Client: The target is small ribosomal subunit protein uS17 from a Candidatus Helarchaeota archaeon: MVRDIGFEVEAPRKECDDPHCPFHGTLPLRGRIFNGIVIRQRMSDACVVRRDFLRYIPKYNRYERQHSNINCHVSPCIEISAGDAVKIAECRPISKTISFAVVELIESE

The starting antibody Fv, numbered sequentially along each chain, is: VH: QVQLQQSGAELVRPGTSVKVSCKASGYGADYPLFEWIKQRPGQGLEWIGVIDPEKGDVNYNEKFRVKATLTADKSSSTAYMQLSSLTSDDSAVYFCARIEYEYWGQGTLVTVSA VL: DIVMTQAAPSVPVTPGESVSISCRSSKSLDEDDENIDYFWFLQRPGQSPQVLIYRLSKRASGVPDRFSGSGSGTAFTLRISRVEAEDVGVYYCMQETPETSTFGSGTRLEIK

Computed backbone of the complex, before any changes:
């Protein structure tokens, strides 16, 4: 059974037993939602997601491209690779460095 | 399923302005950044700039900072580029792109002719 | 102020053989700087460009493993093994920095 996670995303087709899965486990999602690009998968259940944005740089009087690298939980029901575009959502800290979870993989048709 | 649909070809006179649109649809349509790229006939690619539709913040290639004005409407996932004071050098295909260039619009041909 | 130079405007190749396309930056590559990205694109006739390589050497989704990227110093290279007819088009390199993005001049791949 797939939980309603409170966001309009395409639920994963696979099932999993991950207690930290937002869809098949009990992990509540709350707070911020970002889109980003997977830089690398650290382990089967974790990845690094790059979130890109523009920031004004007063010293140079211009905007510049900036990013944040966010450590995310990824459950087995969502298969990701480096370079994939994903949606991530804030959750309770799962570990010292992980407080976001992948909720959607952006796919080409 | 991510699609970028650009507005149709434009035939315009020198000294006028033109506005090109790029509408994102499908999964990931709310990705924040839209890129704009110029390609003159038979020539290479030039990066124009990037816009974040959330606040309308823009980073321009200095070459285009006066020529191009980038705007966006977050609610419709649509980016716009206005080219001003058109000359024959502005005749080109203009592309939008998103998600670190994974997705490209079909291009909009702008022809500046007397 | 970065210039990306593709010295060869065209490269002929026989189907099934391998080819390399080079791009030279006016400044040294910094493959360890996470704020700088290096791309290769293919534009097939009558089509929009498509990304092949990002982060200097990472293949984009759906790109065959016969495409590979590498670089050091001021140059980076796209290698295409076992060239196929569908590989015909113009190849562009690009550097993306926080302040700007700069394309190379393009290299046309032609099948003999």
């Amino acid at each position: 059974m797939v939980r309603d996670i409170g966001f309009e995303v395409e639920a994963p087709r696979k099932e999993c037993d991950d207690p930290h899965c937002p869809f098949h486990g009990t992990l509540p999602l709350r707070g911020r939602i970002f889109n980003g690009i997977v830089i690398r998968q650290r382990m089967s259940d974790a990845c690094v997601v790059r979130r890109d944005f523009l920031r004004y740089i007063p010293k140079y009087n211009r905007y510049e491209r900036q990013h944040s690298n966010i450590n995310c939980h990824v459950s087995p029901c969502i298969e990701i690779s480096a370079g994939d575009a994903v949606k991530i959502a804030e959750c309770r800290p799962i570990s010292k460095t992980i407080s976001f979870a992948v909720v959607e993989l952006i796919e080409s048709e | 399923q991510v699609q970028l649909q650009q507005s149709g070809a434009e035939l315009v006179r020198p000294g006028t302005s033109v506005k090109v649109s790029c509408k994102a649809s499908g999964y990931g349509a709310d990705y924040p950044l839209f890129e704009w790229i110029k390609q003159r006939p038979g020539q290479g690619l030039e990066w124009i700039g990037v816009i974040d539709p959330e606040k309308g913040d823009v980073n321009y290639n200095e070459k285009f900072r006066v020529k191009a004005t980038l705007t966006a409407d977050k609610s419709s996932s649509t980016a716009y580029m206005q080219l001003s004071s058109l000359t024959s050098d502005d005749s080109a295909v203009y592309f939008c792109a998103r998600i670190e260039y994974e997705y490209w619009g079909q291009g909009t041909l702008v022809t500046v002719s007397a | 102020d970065i210039v990306m130079t593709q010295a060869a405007p065209s490269v002929p190749v026989t189907p099934g053989e391998s080819v390399s396309i080079s791009c030279r930056s006016s400044k040294s590559l910094d493959e360890d700087d996470e704020n700088i990205d290096y791309f290769w694109f293919l534009q097939r006739p009558g089509q929009s460009p498509q990304v092949l390589i990002y982060r200097l050497s990472k293949r984009a989704s759906g790109v065959p493993d016969r495409f590979s990227g590498s670089g050091s110093g001021t140059a980076f290279t796209l290698r295409i093994s076992r060239v196929e007819a569908e590989d015909v088009g113009v190849y562009y390199c690009m550097q993306e920095t926080p302040e700007t993005s700069t394309f190379g001049s393009g290299t046309r791949l032609e099948i003999k």

Consultant: Every structure and binding effect here comes from computation rather than measurement.

Client: Characterise the binding outcome of heavy-chain D52E with light-chain R55M and S101P. The original residues respectively touch target L54, sit near the like-charged target R50 and graze target R65.

Consultant: Greatly impaired binding is predicted. No reliable pose emerges, so contacts cannot explain it.

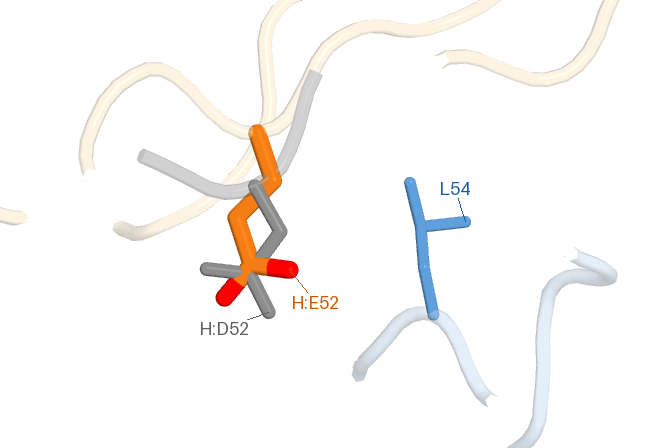
Heavy-chain D52E beside target L54, with the old side chain gray, the new one orange and the target blue. Throughout, dashed lines are the polar contacts of just the one model drawn; a bond that most other predictions lack is treated as absent in the text.

Client: Would heavy-chain I51M and D52I with light-chain S101D disrupt binding? Heavy-chain I51 grazes target L54, heavy-chain D52 rests against it, and light-chain S101 grazes target R65.

Consultant: Yes, severely, in the prediction. The pose is too uncertain to interpret, and the start remains the running best.

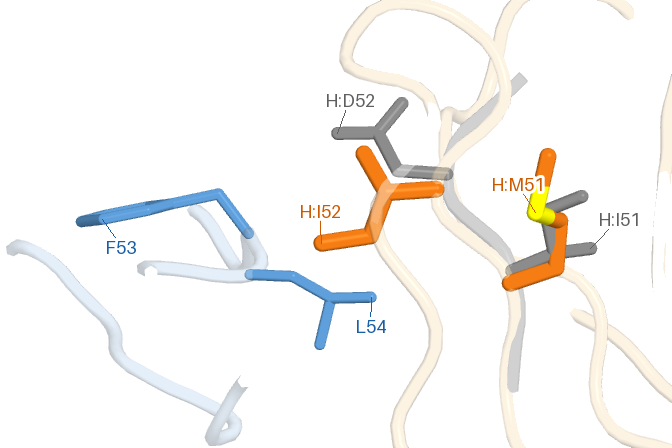
Heavy-chain D52I and I51M, overlaid on the earlier pose, near target F53 and L54.

Client: Would heavy-chain Y31F and E100D with light-chain E96L make predicted binding weaker or stronger? The tyrosine touches target N35. Both glutamates form salt bridges with target R65; the heavy-chain one also lies near target D52, and the light-chain one pairs with target R50.

Consultant: Stronger, by prediction, so this candidate becomes the running best. Heavy-chain F31 makes no lasting contact and heavy-chain D100 just grazes target I37. Those salt bridges go, while light-chain L96 and heavy-chain W47 and V50 lie against target R65. Less repulsion from target D52 and better packing around the arginine may outweigh the loss, though no substitution is isolated.

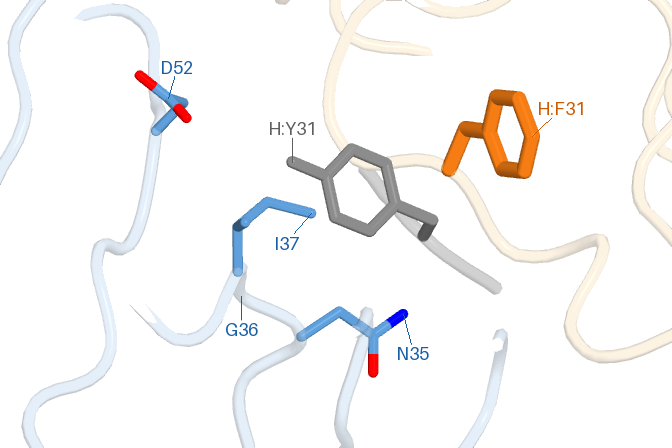
Heavy-chain Y31F near target N35, G36, I37 and D52.

Client: Characterise heavy-chain D30N with light-chain L96H and E99V. The aspartate bonds to target N35 through its backbone and pairs with target K87. The leucine touches target R65, and the glutamate the like-charged target E64.

Consultant: Predicted binding is essentially unchanged. The asparagine keeps the backbone bond without the salt bridge, the histidine still touches target R65, and the valine meets target R62 and E64. That bridge seems dispensable. The running best stays.

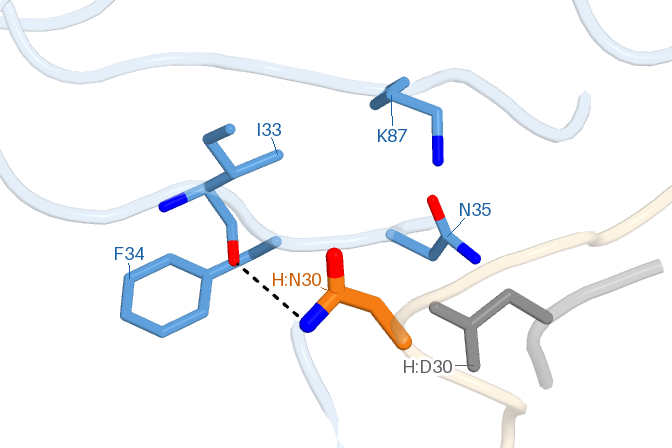
Heavy-chain D30N near target N35 and K87, with the old binder overlaid on the new pose.

Client: Would heavy-chain L33F with light-chain S61Y and P98D disrupt binding? The leucine rests on target D52, F53 and L54, and the serine grazes target E109. The proline touches target E64 and bonds backbone to backbone with target R65.

Consultant: Yes, a large loss is predicted. Without a dependable pose, the cause stays open.

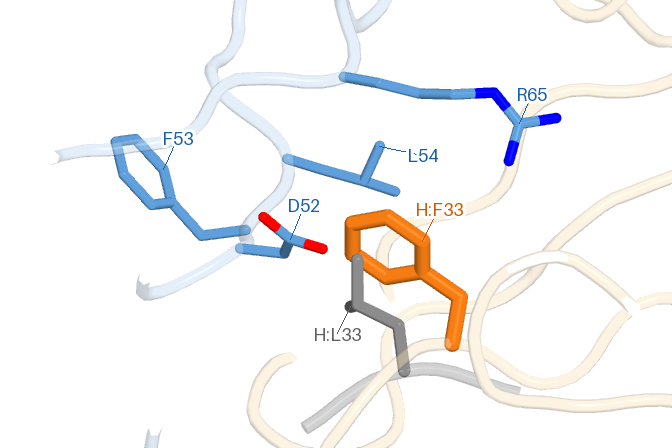
Heavy-chain L33F near target D52, F53, L54 and R65.

Client: Is the candidate with light-chain E34D, R55Q and T97S predicted to bind weaker or stronger? The glutamate grazes target H67 and N69, the arginine sits near target R50, and the threonine's backbone bonds to target R65.

Consultant: Probably neither; predictions are roughly equal, so nothing carries forward. The aspartate and glutamine make no stable contact. The serine keeps the backbone bond, which presumably needs no particular side chain.

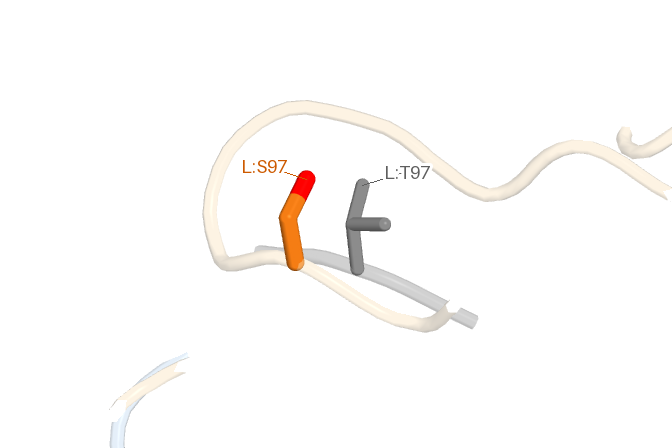
Light-chain T97S, with no target residue close enough to draw.

Client: Characterise heavy-chain L33D and Y101R with light-chain N35Y. The leucine covers target D52 through L54, the tyrosine grazes target R65, and the asparagine hydrogen-bonds to target H67.

Consultant: Computed binding is greatly impaired, with no trustworthy pose. Placing like charges near target D52 and R65 could contribute.

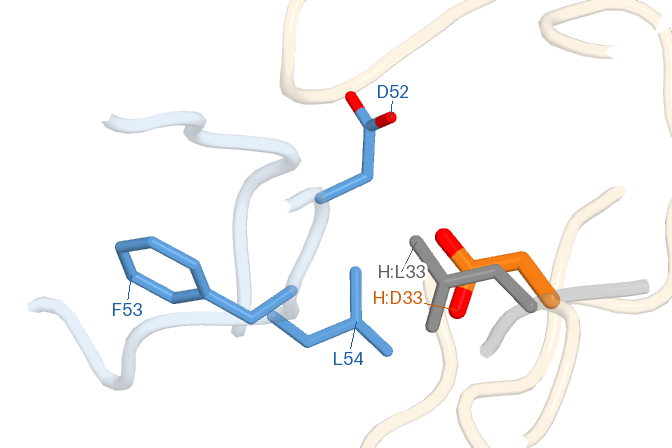
Heavy-chain L33D, overlaid on the earlier pose, near target D52, F53 and L54.

Client: Would heavy-chain L33V with light-chain R55S and T97K disrupt binding? These replace that same leucine, the arginine near target R50 and the threonine bonded to target R65.

Consultant: No, modelled binding looks undisturbed, and the running best stays. The valine only brushes target D52 and F53, the serine has no lasting contact, and the lysine retains the backbone bond. The pose shifts, bringing heavy-chain V50 and D52 onto target L54, which may compensate for the smaller side chain.

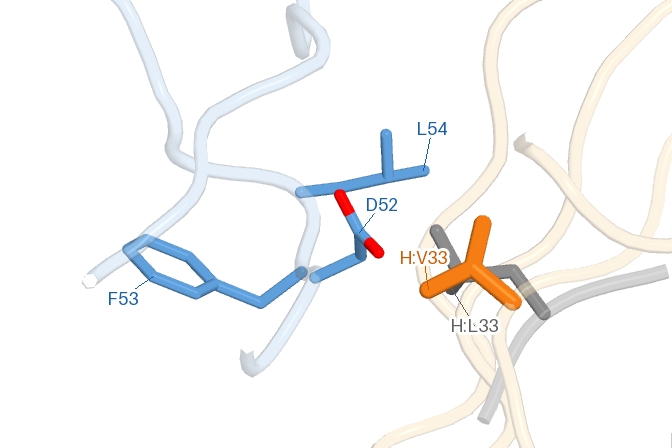
Heavy-chain L33V near target D52, F53 and L54.

Client: Would heavy-chain E102N with light-chain E34L and T97E make modelled binding weaker or stronger? The originals respectively lie near the like-charged target E109, graze target H67 and N69, and bond to target R65.

Consultant: Roughly equal, by prediction, so none is kept. The asparagine has no steady partner, while the leucine and new glutamate bond through their backbones to target H67 and R65 respectively. Repulsion from target E109 appears to matter little.

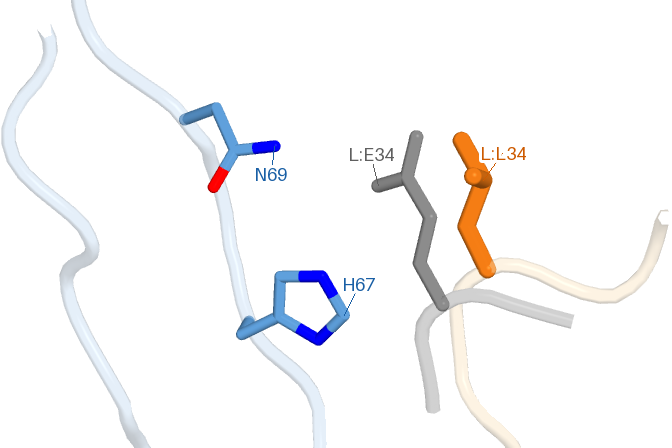
Light-chain E34L near target H67 and N69.

Client: Characterise heavy-chain D30N, L33F and E35Y. The aspartate engages target N35 and K87, the leucine covers target D52 through L54, and the glutamate forms a salt bridge with target R65.

Consultant: Greatly impaired binding is expected. The asparagine keeps its backbone bond, the phenylalanine keeps the leucine's contacts, and both rings reach target R65. However, both salt bridges vanish, the pose shifts, and heavy-chain W47 and V50 leave that arginine. The rings may crowd it.

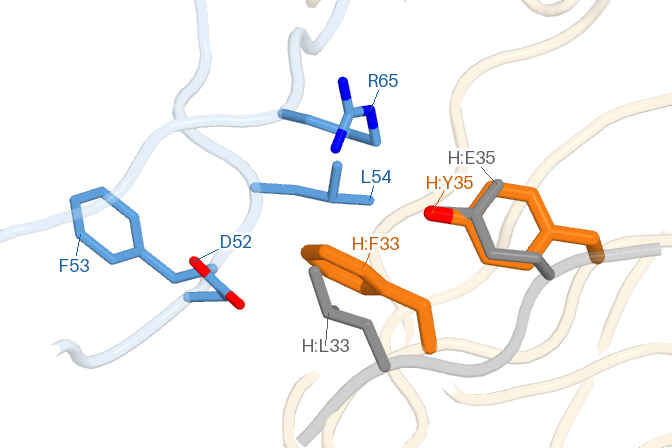
Heavy-chain L33F and E35Y near target D52, F53, L54 and R65.

Client: Would heavy-chain D30Y and D57I with light-chain E34D disrupt binding? The first aspartate engages target N35 and K87, the second touches and hydrogen-bonds to target Y63, and the glutamate grazes target H67 and N69.

Consultant: No, predicted binding is enhanced, making this the running best. Heavy-chain Y30 bonds to the backbone of target N35 and spreads over target N35, G36, I37, A85 and I106. Heavy-chain I57 meets target L54 and Y63, and light-chain D34 hydrogen-bonds to target H67 and N69. Burying nonpolar surface plausibly helps, though the three substitutions cannot be separated.

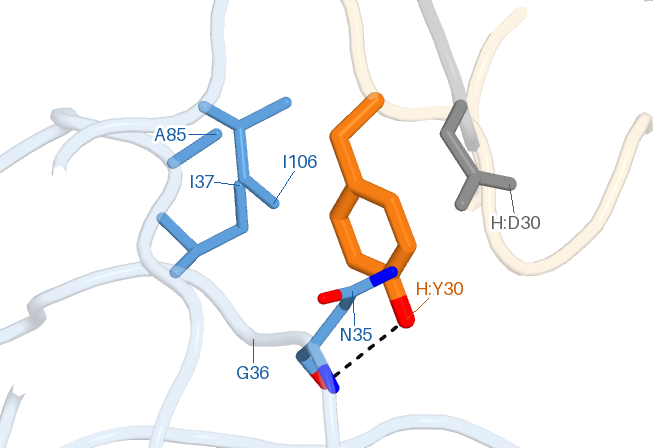
Heavy-chain D30Y near target N35, G36, I37, A85 and I106, with the old binder overlaid on the new pose.

Client: Is the candidate with heavy-chain G26S and D52Q and light-chain N35D expected to bind weaker or stronger? The glycine grazes target S108 and E109, the aspartate grazes target L54, and the asparagine hydrogen-bonds to target H67.

Consultant: Weaker, the prediction suggests. The serine brushes target E107 and S108, and the glutamine gains contact with target F53 and L54. But light-chain D35 lacks the hydrogen bond and heavy-chain Y27 leaves target E107, losses that may outweigh the gain.

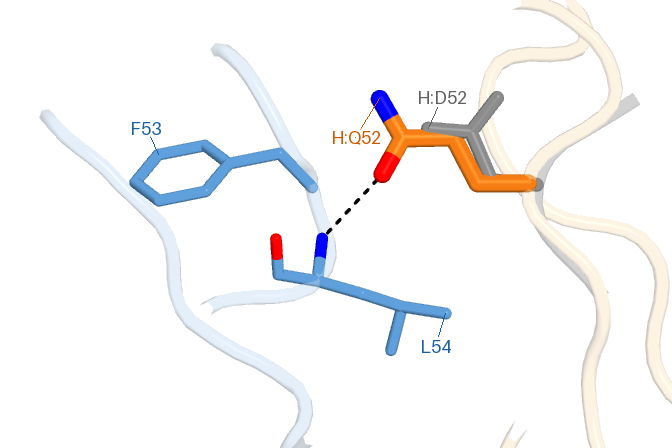
Heavy-chain D52Q near target F53 and L54.

Client: Characterise heavy-chain Y30T and K55D with light-chain S101P. The tyrosine covers the patch around target I37, the lysine has no stable contact, and the serine now hydrogen-bonds to target R65.

Consultant: Modelled binding is greatly impaired, and no pose is reliable. Threonine may be too small for the patch, and proline cannot offer serine's hydroxyl.

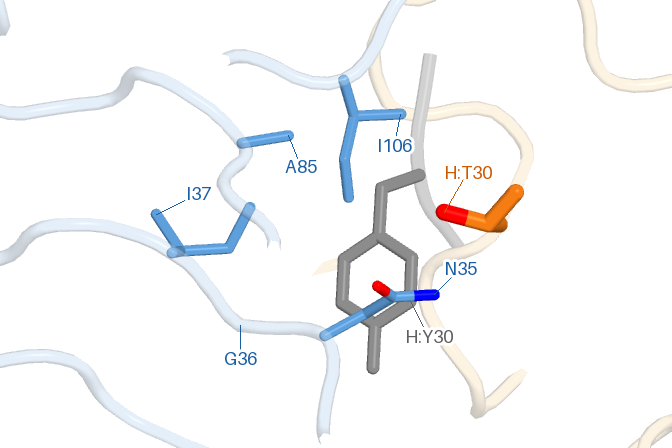
Heavy-chain Y30T, overlaid on the earlier pose, near target N35, I37, A85 and I106.

Client: Would heavy-chain L33F and Y101R with light-chain P98F disrupt binding? The leucine covers target D52 through L54, the tyrosine grazes target R65, and the proline engages target E64 and R65.

Consultant: Yes, predicted binding falls sharply. No convincing pose forms, so crowding near target R65 is only a guess.

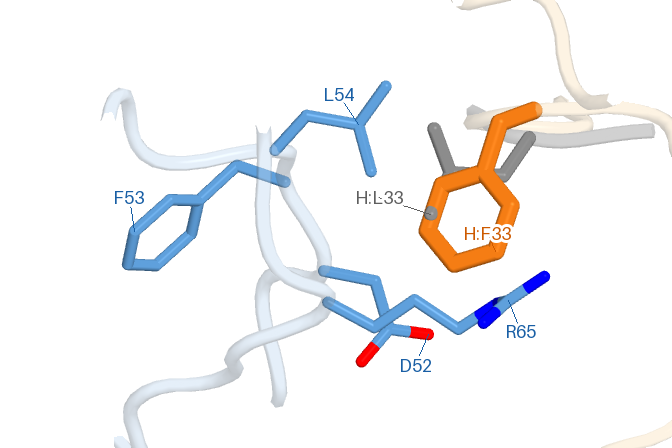
Heavy-chain L33F beside target D52, F53, L54 and R65.

Client: Would heavy-chain Y27V, Y30R and V50L make computed binding weaker or stronger? The originals respectively touch target E107, the patch around target I37, and target R65.

Consultant: Much weaker, by prediction. The valine merely brushes target L105, I106 and S108, and the arginine makes only a backbone bond to target N35. The leucine touches target L54 and R65, but heavy-chain W47 and N59 lose packing. Uncovering the patch probably contributes.

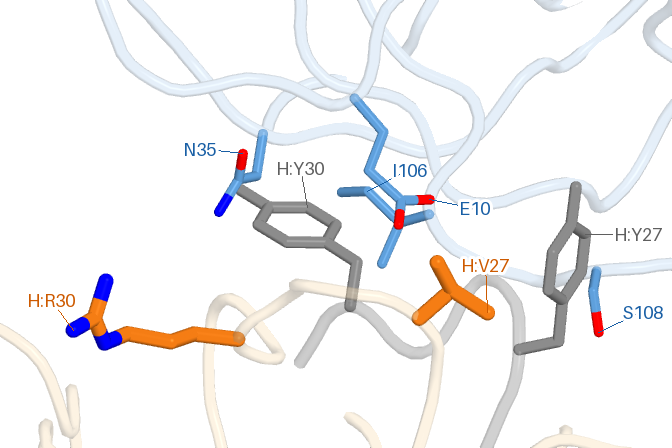
Heavy-chain Y30R and Y27V near target E10, N35, I106 and S108, with the old binder overlaid on the new pose.

Client: Characterise heavy-chain Y27F, A29S and Y30N. The tyrosines touch target E107 and that same patch, while the alanine grazes target I106 and S108.

Consultant: Impaired binding is predicted. In a shifted pose, the phenylalanine grazes target I106, the serine has no lasting contact, and the asparagine touches only target N35. Lost nonpolar coverage is again a plausible cause.

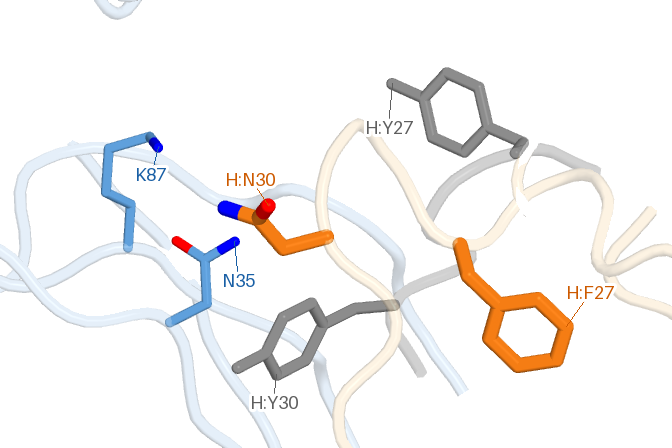
Heavy-chain Y30N and Y27F near target N35 and K87, with the old binder overlaid on the new pose.

Client: Would heavy-chain R98Q and I99P with light-chain E99Y disrupt binding? The arginine grazes target I37, the isoleucine rests on target D52 and R65, and the glutamate touches target E64.

Consultant: Yes, computed binding is badly disrupted. The glutamine has no steady partner, the proline retains only target D52, and the tyrosine meets target R62 and E64. Contacts also rearrange along CDR-H1, so proline may distort CDR-H3 and disturb its neighbour.

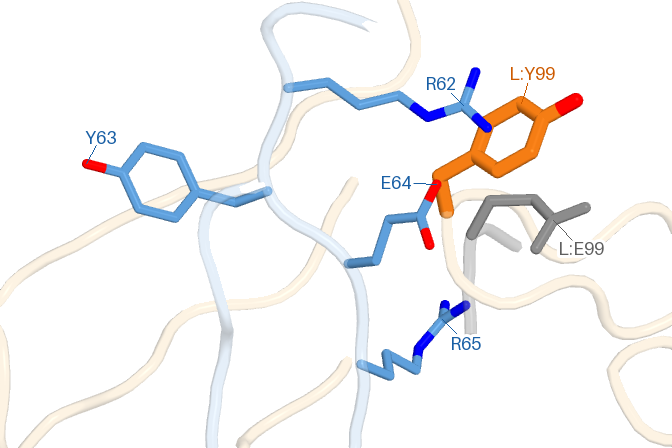
Light-chain E99Y near target R62, Y63, E64 and R65.

Client: Which candidate is best overall?

Consultant: The one carrying heavy-chain D30Y, Y31F, D57I and E100D with light-chain E34D and E96L. It is predicted to bind far better than the start, with moderate confidence in its interface: VH: QVQLQQSGAELVRPGTSVKVSCKASGYGAYFPLFEWIKQRPGQGLEWIGVIDPEKGIVNYNEKFRVKATLTADKSSSTAYMQLSSLTSDDSAVYFCARIDYEYWGQGTLVTVSA VL: DIVMTQAAPSVPVTPGESVSISCRSSKSLDEDDDNIDYFWFLQRPGQSPQVLIYRLSKRASGVPDRFSGSGSGTAFTLRISRVEAEDVGVYYCMQLTPETSTFGSGTRLEIK

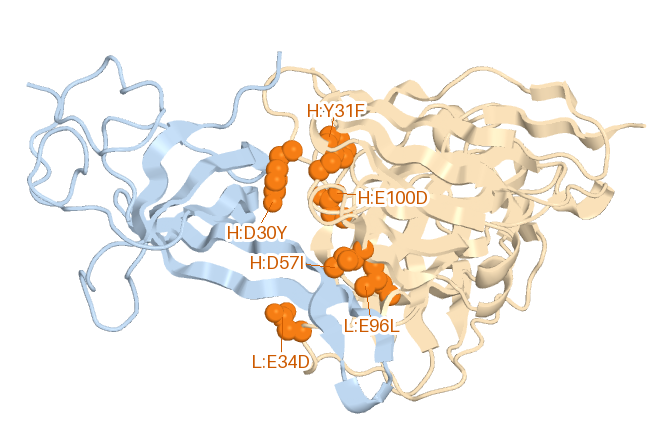
The final complex, with the target pale blue, the binder pale orange and the substituted side chains as orange spheres.

Client: What does this target want from a binder?

Consultant: The predictions favor covering its exposed strands: tyrosine at heavy-chain 30 over target I37, A85 and I106, a modest aliphatic residue at heavy-chain 33 against target D52 through L54, and isoleucine at heavy-chain 57 on target L54 and Y63. They favor enclosing target R65 with one acid, heavy-chain E35, plus nonpolar heavy-chain W47, V50 and I99 and light-chain L96, where histidine also seems tolerated. Light-chain S101 and the backbone at light-chain 97, 98 and 100 add hydrogen bonds to that arginine, while polar light-chain D34 and N35 hold target H67.

They disfavor candidates that lose heavy-chain Y30, replace heavy-chain D52 or light-chain N35, bring bulky rings or positive charge beside target R65, or put proline at heavy-chain 99 or light-chain 101. Because the substitutions come in groups, each preference remains an inference.